User: The target is the imidazole glycerol phosphate synthase subunit HisH from Acidobacteriota: MSNGPQVTIVDAGVGNLGNLARAVRHLGWGPTVTDAPPAIAAARILLLPGVGAFRPPRERLRGAMEEALRQALDDGAYLLGICVGFQLLFERSDEFGDTDGLGLLPGEVRRLPAGVSLPHIGWNGLHDLAEHPLLAGLPEGVAMYFVHSFAALDVPPEVVLARATHGAAFCAVAGSGRVLGTQFHPEKSGGAGLRLLRNFLHLAGGGAPLPATRRRGEAACS

The starting binder is a nanobody: EVQLVESGGGLVQPGGSLRLSCAASGFSINSHYIIGWVRRAPGKGEELVARILTYIGSTSYADSVKGRFTISADISKNTAYLQMNSLRVEDTAVYYCARLPGGFSIERNESYYWGQGTLVTVSS

The two are predicted to dock like this:
Amino acid sequence: MSNGPQVTIVDAGVGNLGNLARAVRHLGWGPTVTDAPPAIAAARILLLPGVGAFRPPRERLRGAMEEALRQALDDGAYLLGICVGFQLLFERSDEFGDTDGLGLLPGEVRRLPAGVSLPHIGWNGLHDLAEHPLLAGLPEGVAMYFVHSFAALDVPPEVVLARATHGAAFCAVAGSGRVLGTQFHPEKSGGAGLRLLRNFLHLAGGGAPLPATRRRGEAACS
Amino acid sequence: EVQLVESGGGLVQPGGSLRLSCAASGFSINSHYIIGWVRRAPGKGEELVARILTYIGSTSYADSVKGRFTISADISKNTAYLQMNSLRVEDTAVYYCARLPGGFSIERNESYYWGQGTLVTVSS
Repeated sequence: MSNGPQVTIVDAGVGNLGNLARAVRHLGWGPTVTDAPPAIAAARILLLPGVGAFRPPRERLRGAMEEALRQALDDGAYLLGICVGFQLLFERSDEFGDTDGLGLLPGEVRRLPAGVSLPHIGWNGLHDLAEHPLLAGLPEGVAMYFVHSFAALDVPPEVVLARATHGAAFCAVAGSGRVLGTQFHPEKSGGAGLRLLRNFLHLAGGGAPLPATRRRGEAACS
Repeated sequence: EVQLVESGGGLVQPGGSLRLSCAASGFSINSHYIIGWVRRAPGKGEELVARILTYIGSTSYADSVKGRFTISADISKNTAYLQMNSLRVEDTAVYYCARLPGGFSIERNESYYWGQGTLVTVSS
């Protein structure tokens, strides 16, 4: 049973929901996994995870779940898309032809350029970190865990919060207003990933319980 | 209830200009919903010509109208607009304002809200 404020993990039929839910609970928040439109529409804090191909979760969301997600955002909710859930935030993907995304962020998802191993698997450093609460306390070059063959490209610079390079530079973290996302898996990226996830929950929760790692004064600034 | 009411259609000569309006009610266009203009030319299917997400200021256009059409929104009037310049005979169509679920495709219709349409005729 969770004692923290509620966090809604959207179940679009894919993704490693157990590890994400455990990470949220570890950080002191109350995770709830759901695919029910009324629960999604009422949420204040939304996580959209995903792994695998772009189209199956896109089609699972289409209709009532997507409408509920848009309603929650209009009501002030924060959303973090993770991996395929991040890709879903953009306008479209050319994986297996042409599939529309949620269109919540400008940009397109395309296969990473030829000349490198795909999928991009493993730890890789972030660069060009923007000043943003989501990235608070994360240093330039911080390593995160990636597993993907497609990436968000042609993302307007004002939406890009951090980049990574695998053959070419691509958008690793994006955000506009209350819609945020990461191509990597913060729940699998060690202490740095947990800090990013905590930063999101704190931002989205407004007055949420202090994370355990901050109560000993280890953060330089809050 | 969600309603979209188009206006501003009419007869115009090639090379002319026309501005269409889409008055929305039942929701705010300053939202995470996408507003688009879809046209249906005689004997043709639907074509999404322009769309806007006012929340992030994102716009996009079909190749057939890029550089000639501009979509915009006036949040205070809850109204979207399509400014159509350098009109051609092939732009003749019924133009519909729509609230779209996302993406560039109009292949799915379950969550779409459409107006009744306004006729644009480009003819000399």

Where is the site?

Expert: It centers on the target's G101 to P106 loop, bordered by charged residues such as R70, D74 and E91 and nonpolar ones such as P156 and V179. Numbering runs sequentially along each chain, with no antibody scheme. All structures and outcomes here are computed predictions, with no binding measurements behind them.

User: The starting nanobody cannot be placed reliably, so its contacts are unknown. What does P101D in CDR3 do?

Expert: It is disfavored by the calculation, and the start remains the best design so far. The aspartate mutant has no reliable placement either, so contacts cannot explain the difference.

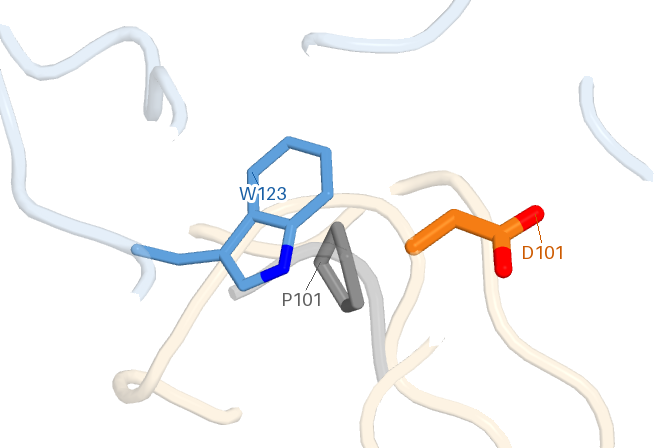
P101D near target W123, with the old binder laid onto the new pose, the old side chain gray, the new one orange and the target blue. Dashes in these pictures mark polar contacts in a single prediction; a bond that most other predictions lack is treated as absent in the text.

User: What about I34W in CDR1, where the isoleucine's partners are also unknown?

Expert: The modelled interface improves greatly, and W34 is carried forward. The nanobody now has a defined position, with the tryptophan hydrogen bonding to the backbone of target G103. The indole's NH and broad ring, both absent from isoleucine, probably anchor it.

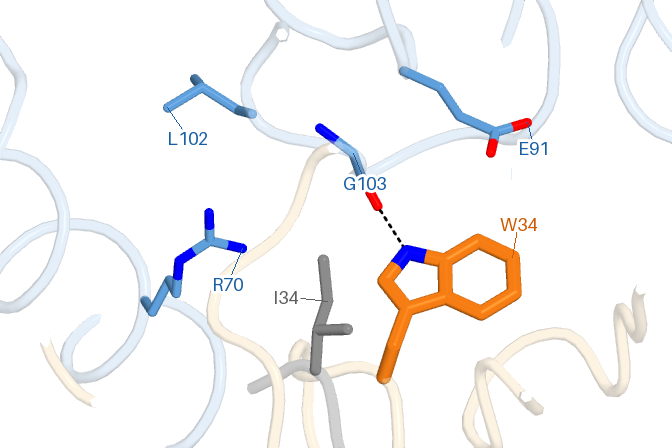
I34W with target R70, E91, L102 and G103.

User: L53 in CDR2 grazes target G103 and L104. How does L53V fare?

Expert: The modelled interface deteriorates sharply, so leucine stays. No dependable pose remains, perhaps because the shorter, beta-branched valine cannot fill the space against the target loop.

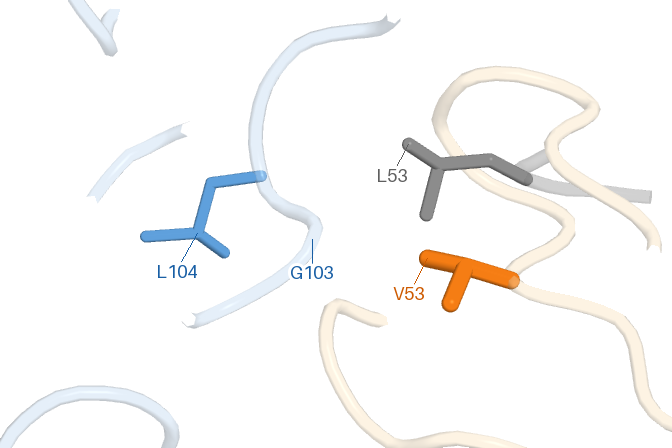
L53V beside target G103 and L104.

User: Y55 in CDR2 hydrogen bonds to the target's L104 backbone and rests against V179. What happens with Y55R?

Expert: This substitution is strongly disfavored, and the placement becomes uncertain. Arginine can donate hydrogen bonds, but its flexible, charged side chain is probably a poor substitute for a ring beside valine.

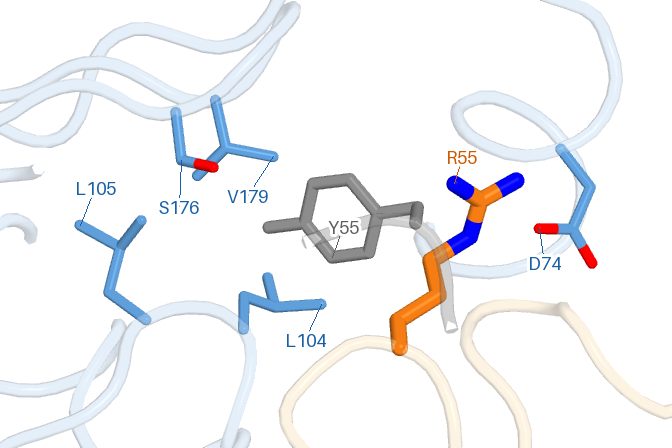
Y55R with target D74, L104, L105, S176 and V179.

User: And L53N, putting a polar group where leucine brushes target G103 and L104?

Expert: The calculation disfavors it heavily and gives no trustworthy pose. Asparagine is close to leucine in size, so together with valine it suggests that both reach and nonpolar character matter.

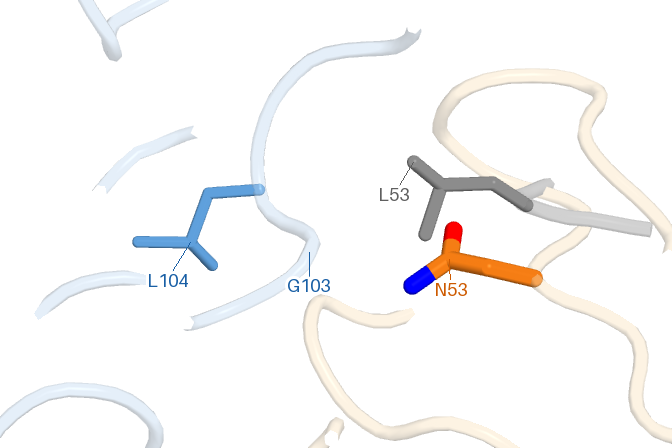
L53N beside target G103 and L104.

User: What does Y55W do in place of the tyrosine that meets target L104 and V179?

Expert: The modelled interface deteriorates markedly, leaving no settled orientation. An aromatic ring alone seems insufficient: like arginine, tryptophan lacks the hydroxyl that probably sits at just the distance needed to reach the target backbone.

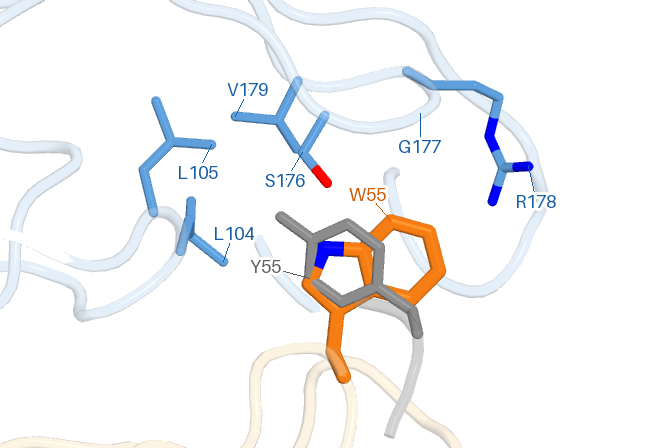
Y55W with target L104, L105 and S176 to V179.

User: S58 in CDR2 lies against target P106. What about S58R?

Expert: It is strongly disfavored, and serine stays. The mutant cannot be placed with confidence, possibly because a long, charged side chain suits the proline surface poorly.

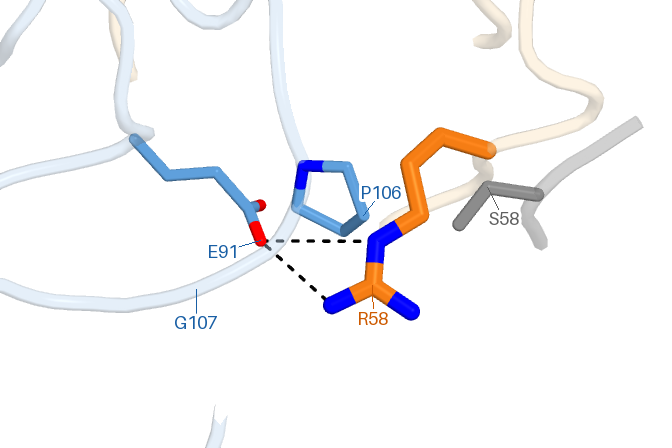
S58R with target E91, P106 and G107.

User: I56 in CDR2 sits against target L105 and S176. How does I56R compare?

Expert: The modelled interface deteriorates badly, with no reliable pose left. The likely cost is exchanging compact hydrophobic packing for a charge that is hard to bury.

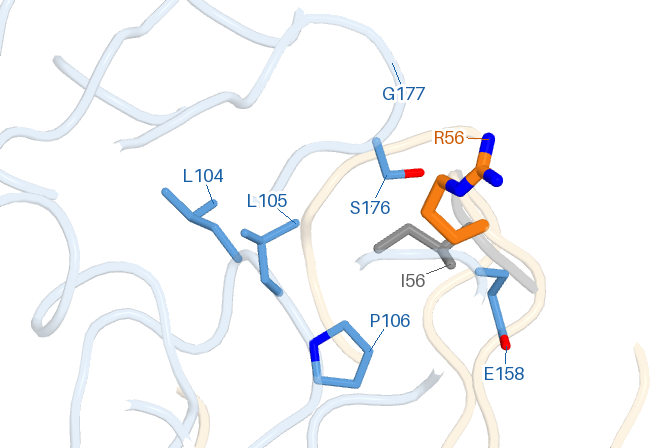
I56R laid onto the earlier design's pose, near target L105, P106, E158 and S176.

User: The binder's G103, in CDR3, skims target E91 and D100 to G103. What does G103D do?

Expert: The calculation strongly disfavors it, and the nanobody loses its defined position. Aspartate may crowd the target loop while bringing negative charge close to its E91 and D100.

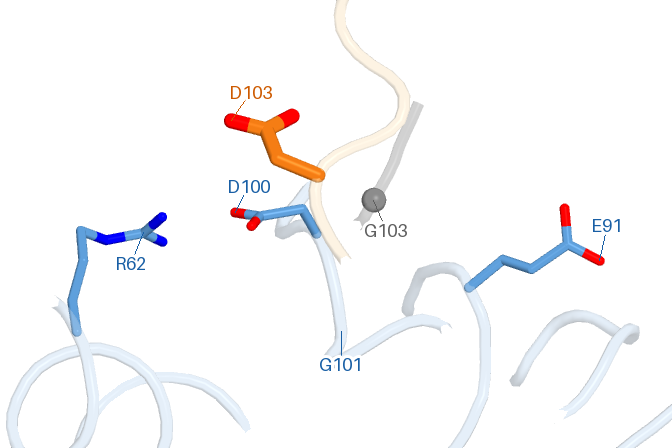
Binder G103D with target R62, E91, D100 and G101.

User: What about S58Y, at the serine touching target P106?

Expert: The modelled interface improves, and Y58 joins W34 in the best design so far. Tyrosine keeps the contact with target P106 and also reaches P156, although binder I56 loses its packing against target L105. Aromatic faces pair well with proline rings, which plausibly explains the gain.

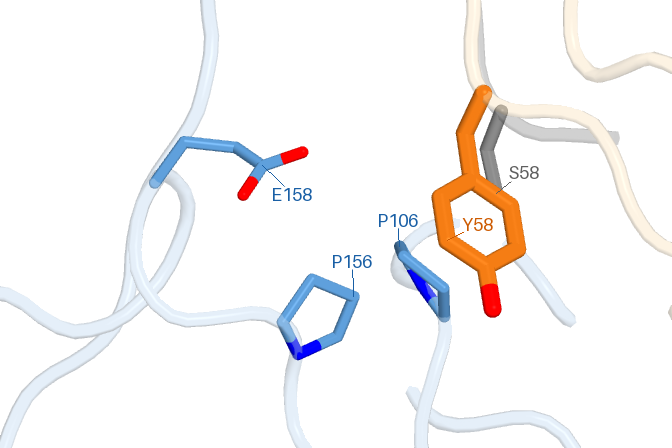
S58Y with target P106, P156 and E158.

User: In this design, the backbone of binder P101 hydrogen bonds to target R70. How does P101Y fare?

Expert: The modelled interface is about as good as before, so proline stays. Tyrosine lies against target E66 and R70 and hydrogen bonds to E67, but these contacts may only compensate for the lost backbone bond.

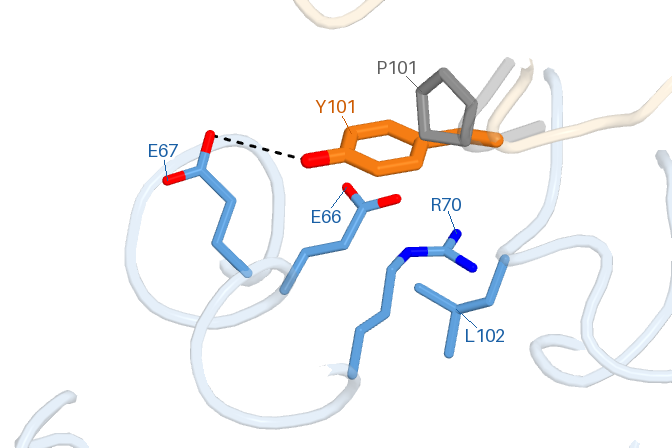
P101Y with target E66, E67, R70 and L102.

User: S111 in CDR3 hydrogen bonds to target E67. What happens with S111H?

Expert: The calculation shows no real preference, and serine is retained. Histidine only brushes target G63 and E67, suggesting that the hydrogen bond contributes little.

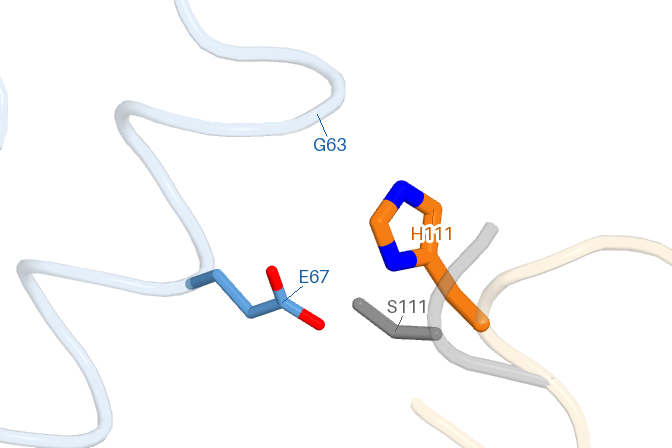
S111H near target G63 and E67.

User: And S111N, replacing that same partner of target E67 with an amide?

Expert: The outcome is essentially unchanged, and the substitution is not kept. Asparagine makes just a glancing contact with target E67. Water may compete for this glutamate, making a bond to it worth little.

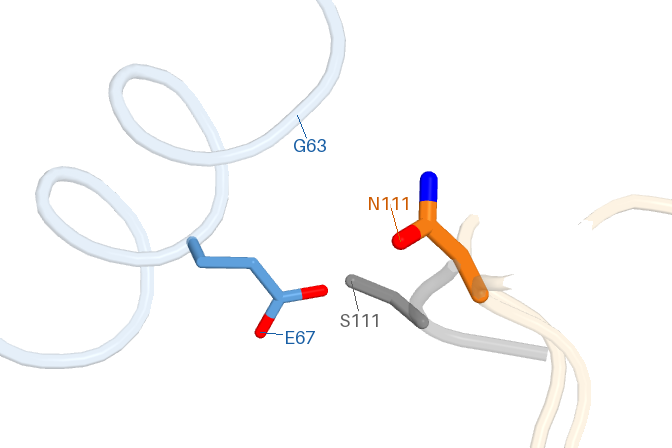
S111N near target G63 and E67.

User: Binder Y58 spans target P106 and P156. What does Y58L do?

Expert: The modelled interface deteriorates steeply, and the pose becomes unreliable. Hydrophobicity alone is apparently not enough. Since serine supports a pose here, branched leucine may fit awkwardly where a small side chain or flat ring is accommodated.

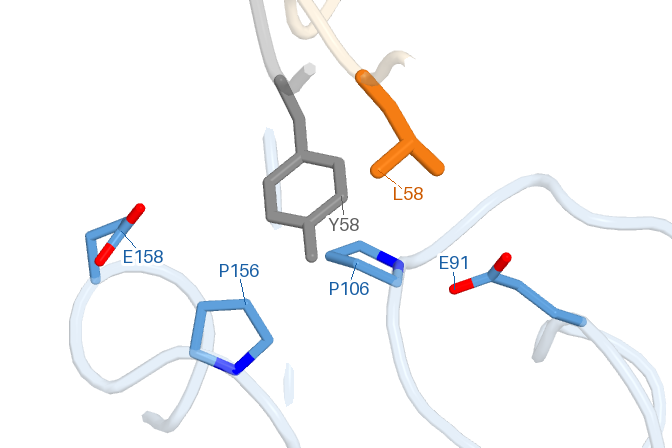
Y58L with target E91, P106, P156 and E158.

User: Binder W34 now leans on target E91 and bonds to the target's G103 backbone. What about reverting it with W34I?

Expert: That is strongly disfavored, so tryptophan stays. Isoleucine touches target G103 but cannot supply the hydrogen bond. Binder R51 gains packing against target E91, and binder G103 gains a backbone-to-backbone hydrogen bond with target G101, yet these apparently cannot replace the indole.

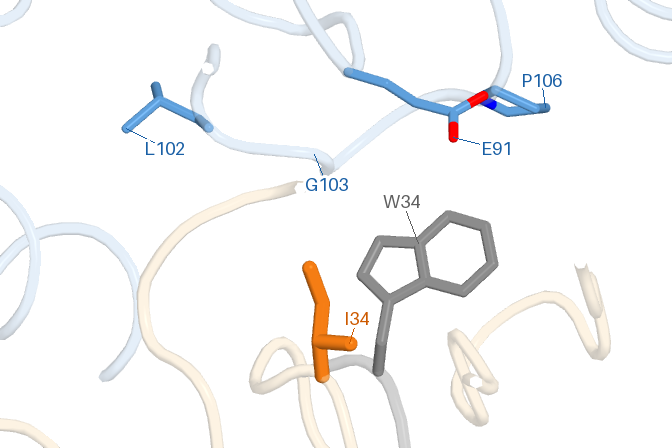
W34I with target E91, L102, G103 and P106.

User: R51 in CDR2 forms a salt bridge with target E91. How does R51Y compare?

Expert: The calculation disfavors it by a wide margin and finds no convincing placement. Neutral tyrosine cannot form the charge pair, which probably helps orient the nanobody.

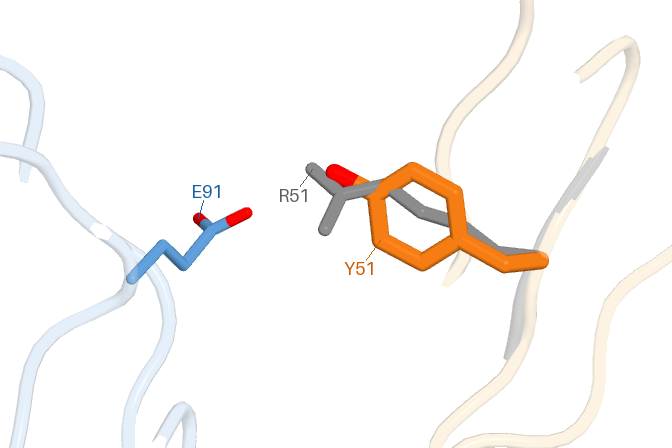
R51Y laid onto the earlier design's pose, beside target E91.

User: Y112 in CDR3 has no consistent contact with the target. What does Y112S do?

Expert: The modelled interface improves, and S112 is carried forward. Serine has no lasting target contact either, so the contacts do not explain the gain. An effect on CDR3 shape is one possibility.

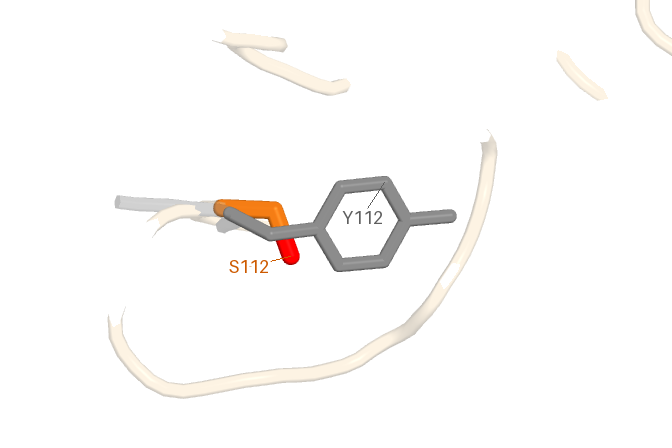
Y112S, with no target residue close enough to be drawn.

User: Which design is best overall?

Expert: The one combining I34W, S58Y and Y112S is strongly favored over the start and has a confidently predicted interface. Its sequence is: EVQLVESGGGLVQPGGSLRLSCAASGFSINSHYWIGWVRRAPGKGEELVARILTYIGYTSYADSVKGRFTISADISKNTAYLQMNSLRVEDTAVYYCARLPGGFSIERNESSYWGQGTLVTVSS

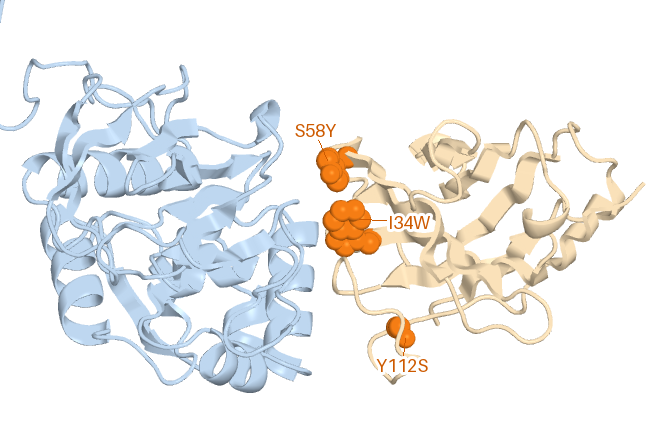
The whole final complex, with the target pale blue, the binder pale orange and the side chains that differ from the start as orange spheres.

User: What does this target want from a binder?

Expert: The predictions favor aromatic side chains that hydrogen bond to the backbone of the target loop: W34 to target G103, and Y55 to target L104. Around them, they favor a flat ring at binder position 58 against target P106 and P156, a positive R51 opposite target E91, and nonpolar L53 and I56.

In the final model, binder H32, Y33 and P101 also engage the target helix around R70, while binder F104 meets target E91, R92 and E108. Of these, only P101 is varied here, and it tolerates tyrosine. Binder position 111 accepts histidine or asparagine, and serine is preferred to tyrosine at 112.

The calculation argues against arginine at binder positions 55, 56 and 58, tryptophan at 55, leucine at 58, and a shorter or polar residue at 53. It also disfavors giving up W34 or R51, aspartate at 101 in the starting design, and aspartate in place of binder G103, which faces acidic target residues.